The target is VacJ, a protein from Bacteroidota, possibly represented by just one domain. Its site combines a stretch of loop with part of a helix.

Target sequence: MEPIPYYYESINRNAILVKPRKPFFKWLNEVFKDEAPVTSMEENNLYLVREMASNEDVEKWVSKNFESIFTNELNDWCTNEDEWPAQRTYKLFKEWFNIEIHSMILDLEEEPVLKE

Starting nanobody binder: QWQLVESGGGLVQAGGSLRLSCTASGFTFSLTDVGWYRQTAGNEREWVAFIDFEGEPYYADSVKGRFTISRDNAKNTVYLQMNSLKPEDTAVYYCAALKLNPGEPNGFQYYWGQGTPVTVSS

A model of the two together, with the target as the first chain:
Amino acid sequence: MEPIPYYYESINRNAILVKPRKPFFKWLNEVFKDEAPVTSMEENNLYLVREMASNEDVEKWVSKNFESIFTNELNDWCTNEDEWPAQRTYKLFKEWFNIEIHSMILDLEEEPVLKE
Amino acid sequence: QWQLVESGGGLVQAGGSLRLSCTASGFTFSLTDVGWYRQTAGNEREWVAFIDFEGEPYYADSVKGRFTISRDNAKNTVYLQMNSLKPEDTAVYYCAALKLNPGEPNGFQYYWGQGTPVTVSS
């Protein structure tokens, strides 16, 4: 069997796409009352995590590690932590965000990914 | 180059109506929140009406029930129908497009037209 070309190689990461829901936008609009209301975003943050055996394992990881994601989503808009929800539970996180987990990430470039 | 060109302003008597139009170019209009601000002399621009890319309209309290915003994505155009106009509606009306940049200093980035003056005489 001939080898598969390098162009099909995946990376050793899974991806979590975090999509804000209505409660997040309600908070955003309360913080920025002088701005036009926002009800959706075209582009959302994609978080890379260590490759795991299943999407269920990634969801379990999120249930234990969601706080850093939650605070990053809030900080993208408002660095004043007094404006953030005070009790950032996993239940609240799931109400404010929908997540999509992607396990097949194909890197079409030959050079390694670099952090800047 | 995001461009917005307003038209339809003018002089109208109180109780009258005007329809403002704004034609957009240089961006994907159908995926962009757009709307209207206004500015009176010596004051900051204030939000009037916005319509999101899904077509849901939003209005400032001062214009609810009198103004109607709509969009025509095929023509890259947003409209503001202004009814029951009052002298306090006198302002320069600006078309605006909103780009969201989370995590950036310009998180709410507005692109503006040149403005169209509206004068409502008593």

Nothing here is measured: every structure and outcome is a computed prediction. Numbering is sequential along each chain, following no antibody scheme. Residues belong to the binder unless marked as the target's. Each variant is built on, and compared with, the best design so far, the incumbent.

## Variant 1

Q: The starting design has no reliable pose, so Tyr58 in CDR2 has no assignable contacts. Does Tyr58→Asn favour binding or disfavour it?

A: Favours it greatly, by prediction, and this becomes the incumbent. Asn58 rests against target Pro37, where a smaller side chain probably fits better.

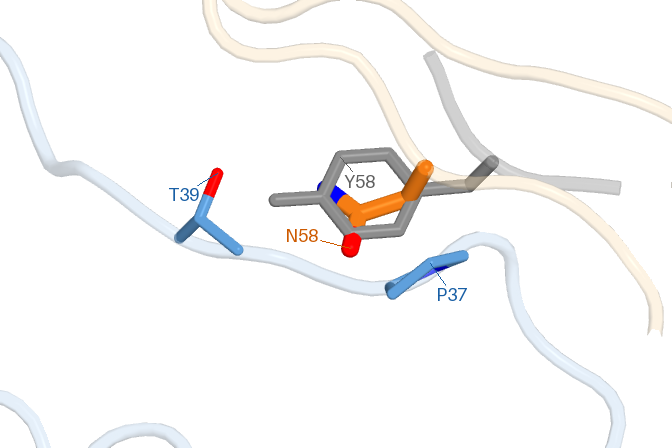
Tyr58→Asn, old side chain gray and new orange, with target Pro37 and Thr39 in blue. Only one of the repeated predictions is pictured each time, with dashes for its possible hydrogen bonds; a bond that most other predictions lack is treated as absent in the text.

## Variant 2

Q: In CDR2, Phe50 meets target Ala36 and Phe53 covers target Ser40, Met41 and Glu42; CDR3's Leu98 grazes target Val38. Do Phe50→Tyr, Phe53→Ile and Leu98→Val leave affinity intact?

A: No, predicted affinity drops sharply, and no dependable pose remains. Losing Phe53's broad ring may contribute.

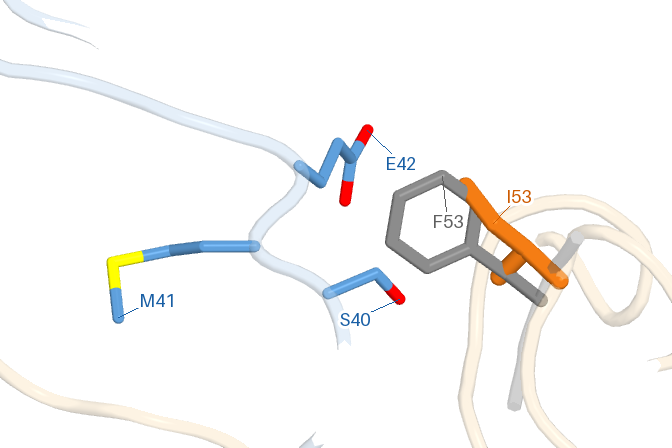
Phe53→Ile, overlaid on the earlier pose, with target Ser40, Met41 and Glu42.

## Variant 3

Q: CDR1's Asp33 brushes target Ser40. In CDR3, Gly103 shares a backbone hydrogen bond with target Asp76, and Tyr110 hydrogen-bonds to the target's Glu35 and Ala36 backbone. Up, down, or flat: binding after Asp33→Tyr, Gly103→Lys and Tyr110→Phe?

A: Far down, by prediction, with the binder's placement uncertain. Added bulk at 33 or 103 could be responsible.

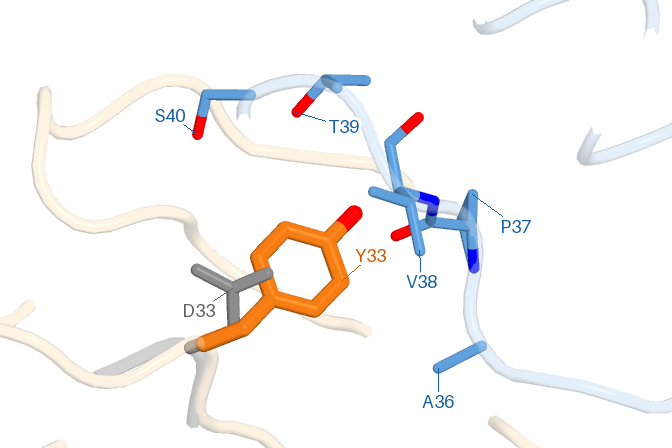
Asp33→Tyr, overlaid on the earlier pose, with target Ala36 through Ser40.

## Variant 4

Q: Leu31 in CDR1 lies against target Glu42. Does Leu31→Ile favour binding or disfavour it?

A: Neither, the prediction suggests, so the incumbent stays. The chemically similar isoleucine keeps the contact.

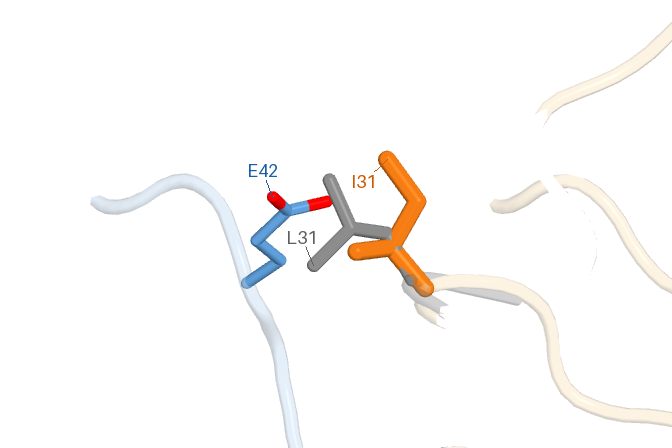
Leu31→Ile beside target Glu42.

## Variant 5

Q: Leu98 only just reaches target Val38. Does Leu98→Tyr leave affinity intact?

A: No, computed affinity falls steeply, and no clear pose emerges. A rigid ring may fit poorly beside the target loop.

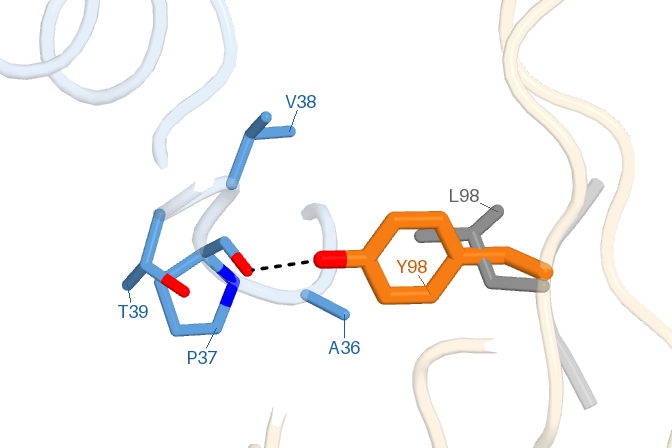
Leu98→Tyr with target Ala36 through Thr39.

## Variant 6

Q: CDR2's Glu54 contacts target Ser40, CDR3's Gly107 skims target Trp77, and Tyr110 hydrogen-bonds to target Glu35 and Ala36. Up, down, or flat: binding after Glu54→Leu, Gly107→Pro and Tyr110→Phe?

A: Up, as modelled, and all three carry forward. Leu54 keeps its contact, and Pro107 settles against target Trp77. Phe110 loses both hydrogen bonds and only grazes target Glu35, which gains a hydrogen bond from framework Tyr37 and packing from framework Trp47, but loses Phe108. Proline against an aromatic ring, or less negative charge near an acidic target, might explain the gain.

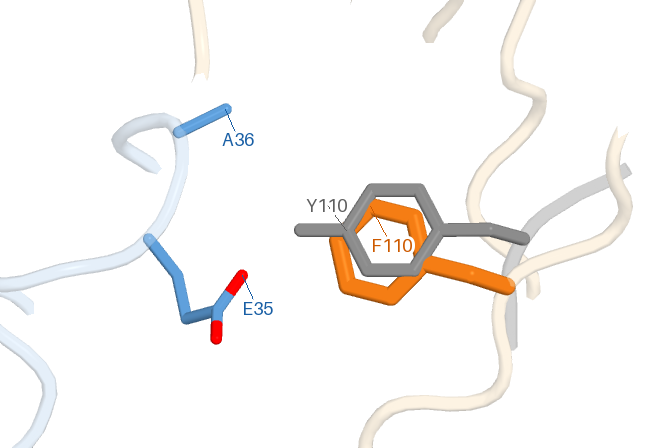
Tyr110→Phe with target Glu35 and Ala36.

## Variant 7

Q: Phe110 lightly touches target Glu35. Does Phe110→Thr favour binding or disfavour it?

A: Disfavours it, by prediction. Thr110 keeps the light touch, but Tyr37 loses its hydrogen bond to target Glu35. A ring at 110 may support that neighbouring bond.

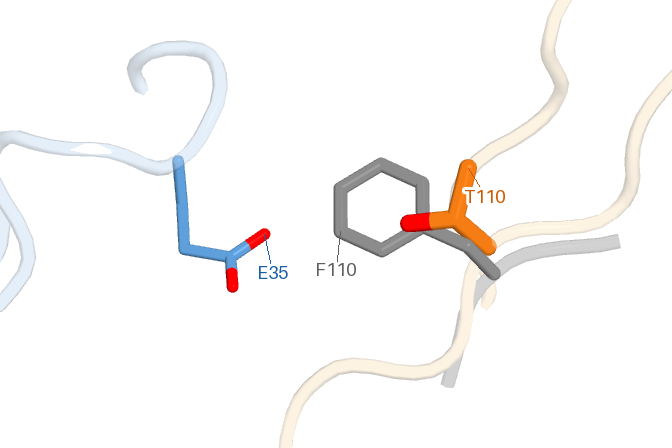
Phe110→Thr beside target Glu35.

## Variant 8

Q: Leu31 contacts target Glu42, Asn58 target Pro37, and CDR3's Pro102 target Asp76 and Trp77. Do Leu31→Lys, Asn58→Val and Pro102→Tyr leave affinity intact?

A: No, modelled affinity drops heavily, although those contacts persist and Lys31 adds a salt bridge to target Glu42. Leu100 loses target Val38, Phe108 trades target Leu28 and Trp77 for Glu35, and Pro107 gains target Phe32. The lost hydrophobic packing plausibly outweighs the additions.

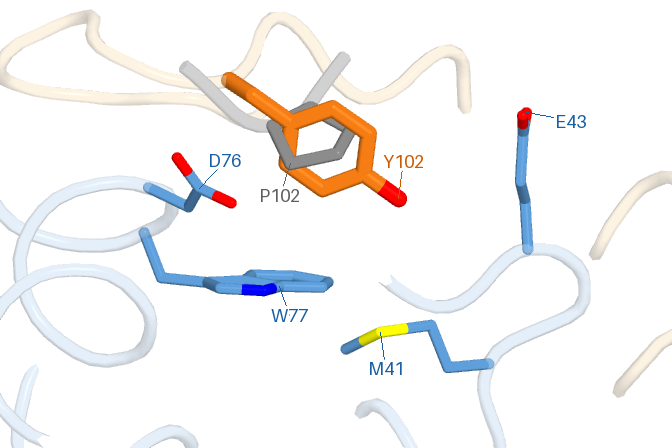
Pro102→Tyr with target Met41, Glu43, Asp76 and Trp77.

## Variant 9

Q: Leu31 meets target Glu42, Phe53 target Ser40 through Glu42, and CDR3's Leu100 target Val38 and Trp77. Up, down, or flat: binding after Leu31→Phe, Phe53→Tyr and Leu100→Tyr?

A: Far down, as computed, without a trustworthy pose. All three side chains grow, so crowding is possible.

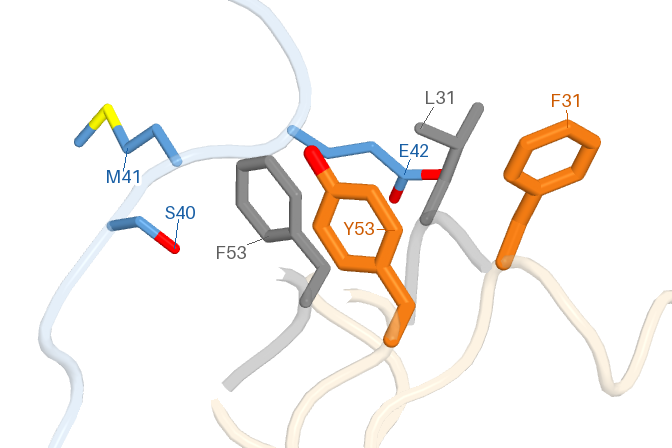
Phe53→Tyr and Leu31→Phe with target Ser40, Met41 and Glu42.

## Variant 10

Q: Phe50 sits on target Ala36, Asn58 on target Pro37, and Gly103 hydrogen-bonds to target Asp76. Do Phe50→Leu, Asn58→Gln and Gly103→Tyr favour binding or disfavour it?

A: They are predicted to disfavour it strongly. With no credible pose, contacts cannot say why.

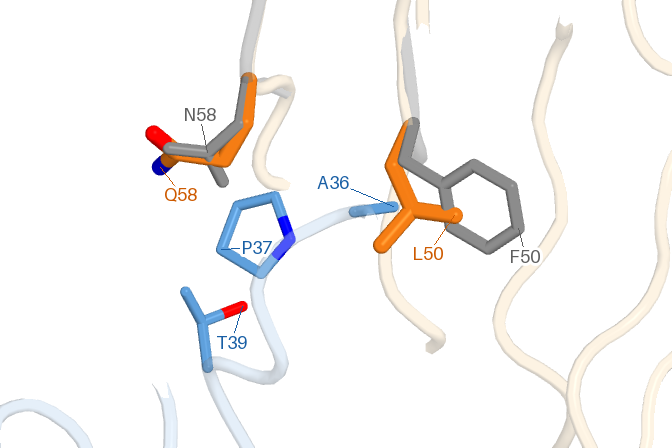
Asn58→Gln and Phe50→Leu, overlaid on the earlier pose, with target Ala36, Pro37 and Thr39.

## Variant 11

Q: Asp33 grazes target Ser40 and Leu98 target Val38, while CDR3's Phe108 nestles among target Leu28, Phe32, Val38 and Trp77. Do Asp33→Leu, Leu98→Ile and Phe108→Ile leave affinity intact?

A: No, expected affinity drops sharply. Leu33 brushes target Val38 and Ile98 target Ala36; Ile108 retains only target Phe32 and Trp77. Tyr37 loses its hydrogen bonds to target Glu35 and Ala36. Thinner packing and lost bonds probably both matter.

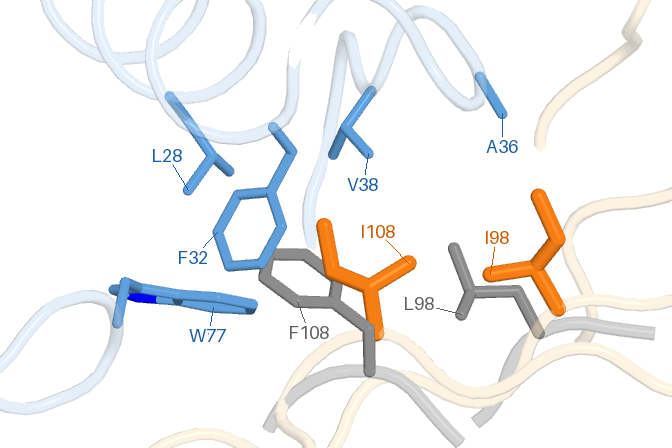
Phe108→Ile and Leu98→Ile with target Leu28, Phe32, Ala36, Val38 and Trp77.

## Variant 12

Q: Leu100 spans target Val38 and Trp77, Gly103 pairs with target Asp76's backbone, and Pro107 leans on target Trp77. Up, down, or flat: binding after Leu100→Ile, Gly103→Asn and Pro107→Gln?

A: Far down, by prediction, and the pose becomes uncertain. Replacing both glycine and proline may reshape CDR3 where it meets the helix.

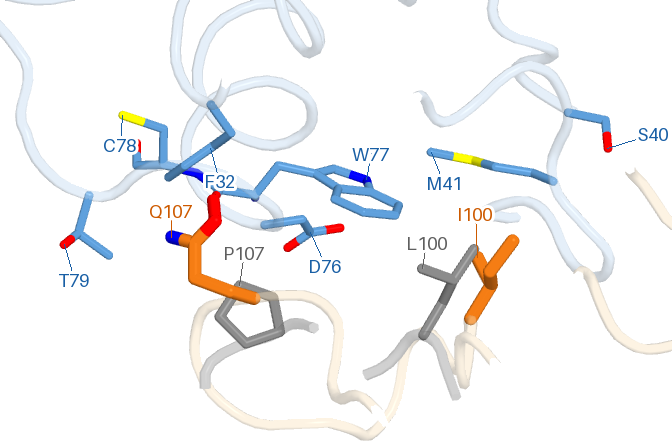
Leu100→Ile and Pro107→Gln with target residues including Phe32, Asp76 and Trp77.

## Variant 13

Q: Leu98 skims target Val38, Phe108 contacts target Leu28, Phe32, Val38 and Trp77, and Phe110 brushes target Glu35. Do Leu98→Arg, Phe108→Leu and Phe110→Tyr favour binding or disfavour it?

A: Favour it, as modelled, giving a new incumbent. Arg98 hydrogen-bonds to the target backbone at Ala36 and Pro37 and lies against target Val38. Leu108 meets target Phe32 and Glu35, and Tyr110 hydrogen-bonds to that glutamate. Pro107 gains target Phe32, while Leu31 leaves target Glu42. Arginine's flexible reach toward backbone carbonyls may help, though its effect is not isolated.

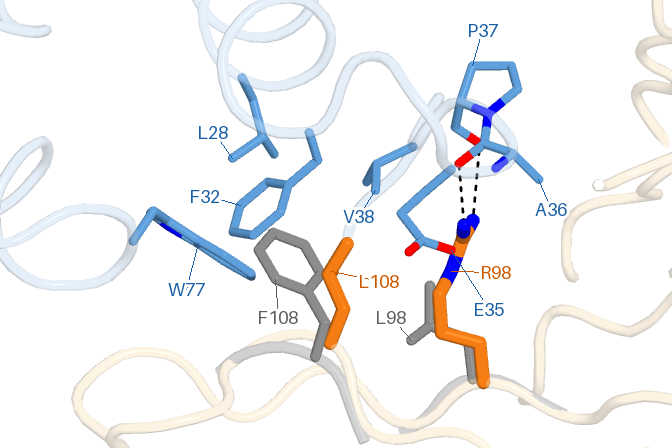
Phe108→Leu and Leu98→Arg with target residues including Phe32 and Glu35 through Val38.

## Variant 14

Q: Phe50 contacts target Ala36; Gly103 hydrogen-bonds to target Asp76, which Glu104 grazes. Do Phe50→Pro, Gly103→Arg and Glu104→Ala leave affinity intact?

A: No, predicted affinity drops. Pro50 keeps its contact and Ala104 has no steady one. Arg103 retains the backbone bond, adding a salt bridge to target Asp76 and a hydrogen bond to target Asn72. However, Tyr37 loses its bonds to target Glu35 and Ala36, and Arg98's packing shifts from target Val38 to Ala36. Disturbing the loop contacts may cost more than the new bonds repay.

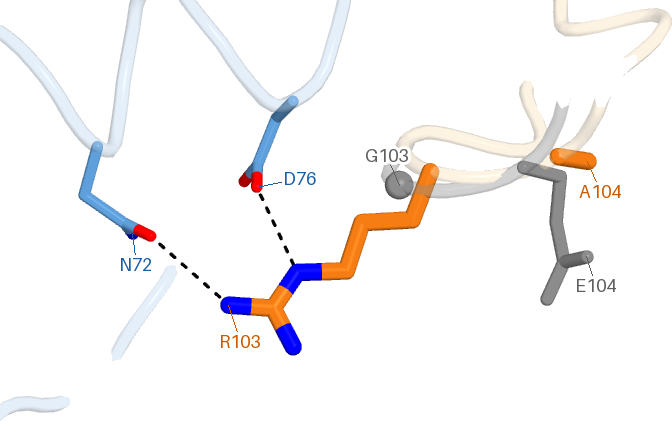
Gly103→Arg and Glu104→Ala with target Asn72 and Asp76.

## Variant 15

Q: Leu54 meets target Ser40, Arg98 target Ala36 through Val38, and Leu108 target Phe32 and Glu35. Up, down, or flat: binding after Leu54→Phe, Arg98→Tyr and Leu108→Val?

A: Far down, as computed, with no reliable pose. Tyr98 is a suspect, given its effect alone in variant 5.

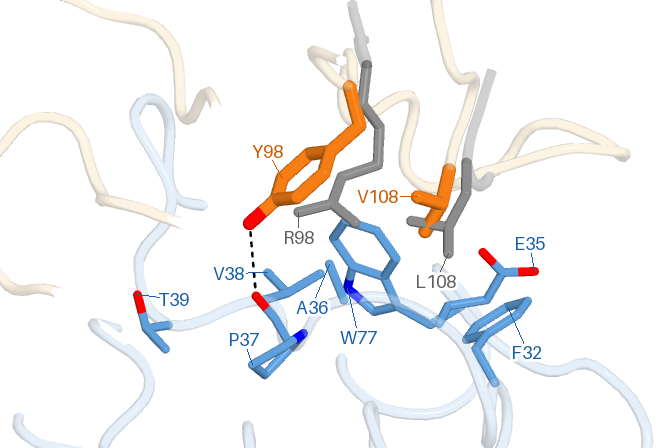
Arg98→Tyr and Leu108→Val with target Phe32, Glu35 through Thr39, and Trp77.

## Variant 16

Q: Pro102 rests on target Asp76 and Trp77. Does Pro102→Met favour binding or disfavour it?

A: Disfavours it, by prediction. Met102 touches the same residues, so contacts do not explain the loss; proline's rigidity might.

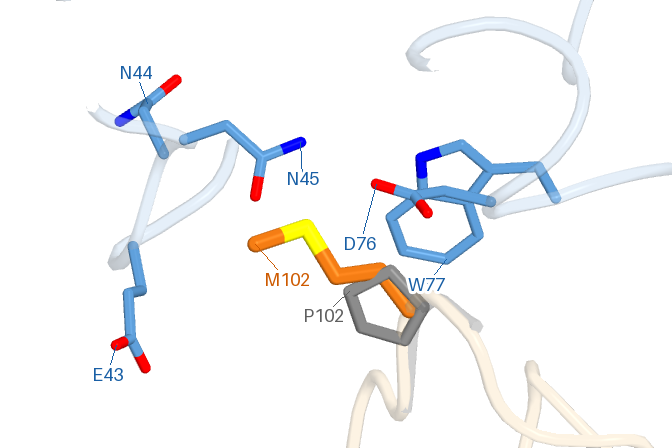
Pro102→Met with target Glu43 through Asn45, Asp76 and Trp77.

## Variant 17

Q: Asn106 in CDR3 has no lasting target contact. Does Asn106→Asp leave affinity intact?

A: Yes, modelled affinity is about the same, and the incumbent stays. Asp106 also lacks a steady partner, presumably why its charge matters little.

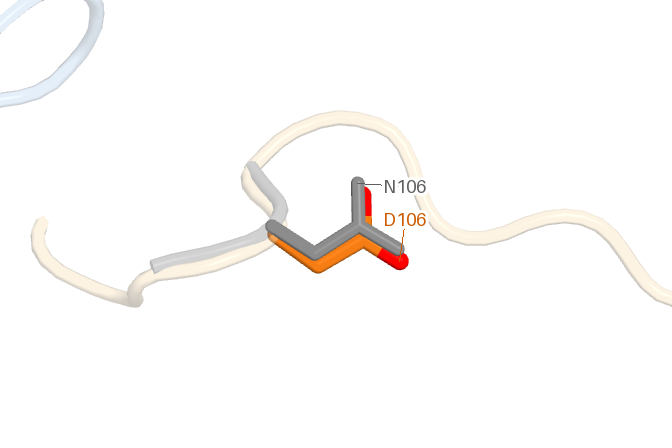
Asn106→Asp, with no target residue close enough to draw.

## What the target wants

The best design overall is variant 13, predicted to bind far better than the start. It carries Glu54→Leu, Tyr58→Asn, Leu98→Arg, Gly107→Pro and Phe108→Leu, with position 110 back to tyrosine.

Final sequence: QWQLVESGGGLVQAGGSLRLSCTASGFTFSLTDVGWYRQTAGNEREWVAFIDFLGEPNYADSVKGRFTISRDNAKNTVYLQMNSLKPEDTAVYYCAARKLNPGEPNPLQYYWGQGTPVTVSS

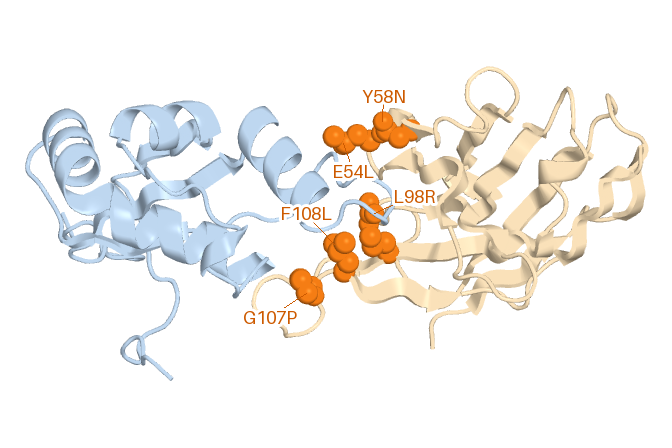
The final complex, target pale blue and binder pale orange, with side chains differing from the start as orange spheres.

Along the target's Glu35 to Val38, the predictions favour a compact Asn58, an aromatic ring at 110, hydrogen bonds from Tyr37 and Arg98, and packing from Trp47 and Phe50. Further along, Asp52 hydrogen-bonds to target Thr39 and Ser40, beside the nonpolar Phe53 and Leu54. Around target Phe32, Asp76 and Trp77, they favour leucines at 100 and 108, prolines at 102 and 107, and Gly103's backbone bond. Single replacements support the choices at 58, 102 and 110; the rest are inferred from grouped changes or modelled contacts.

Positions 31 and 106 tolerate the conservative replacements tried. The predictions argue against tyrosine at 58 or 98, methionine at 102, threonine at 110, and salt bridges gained while existing packing or Tyr37's hydrogen bonds are lost.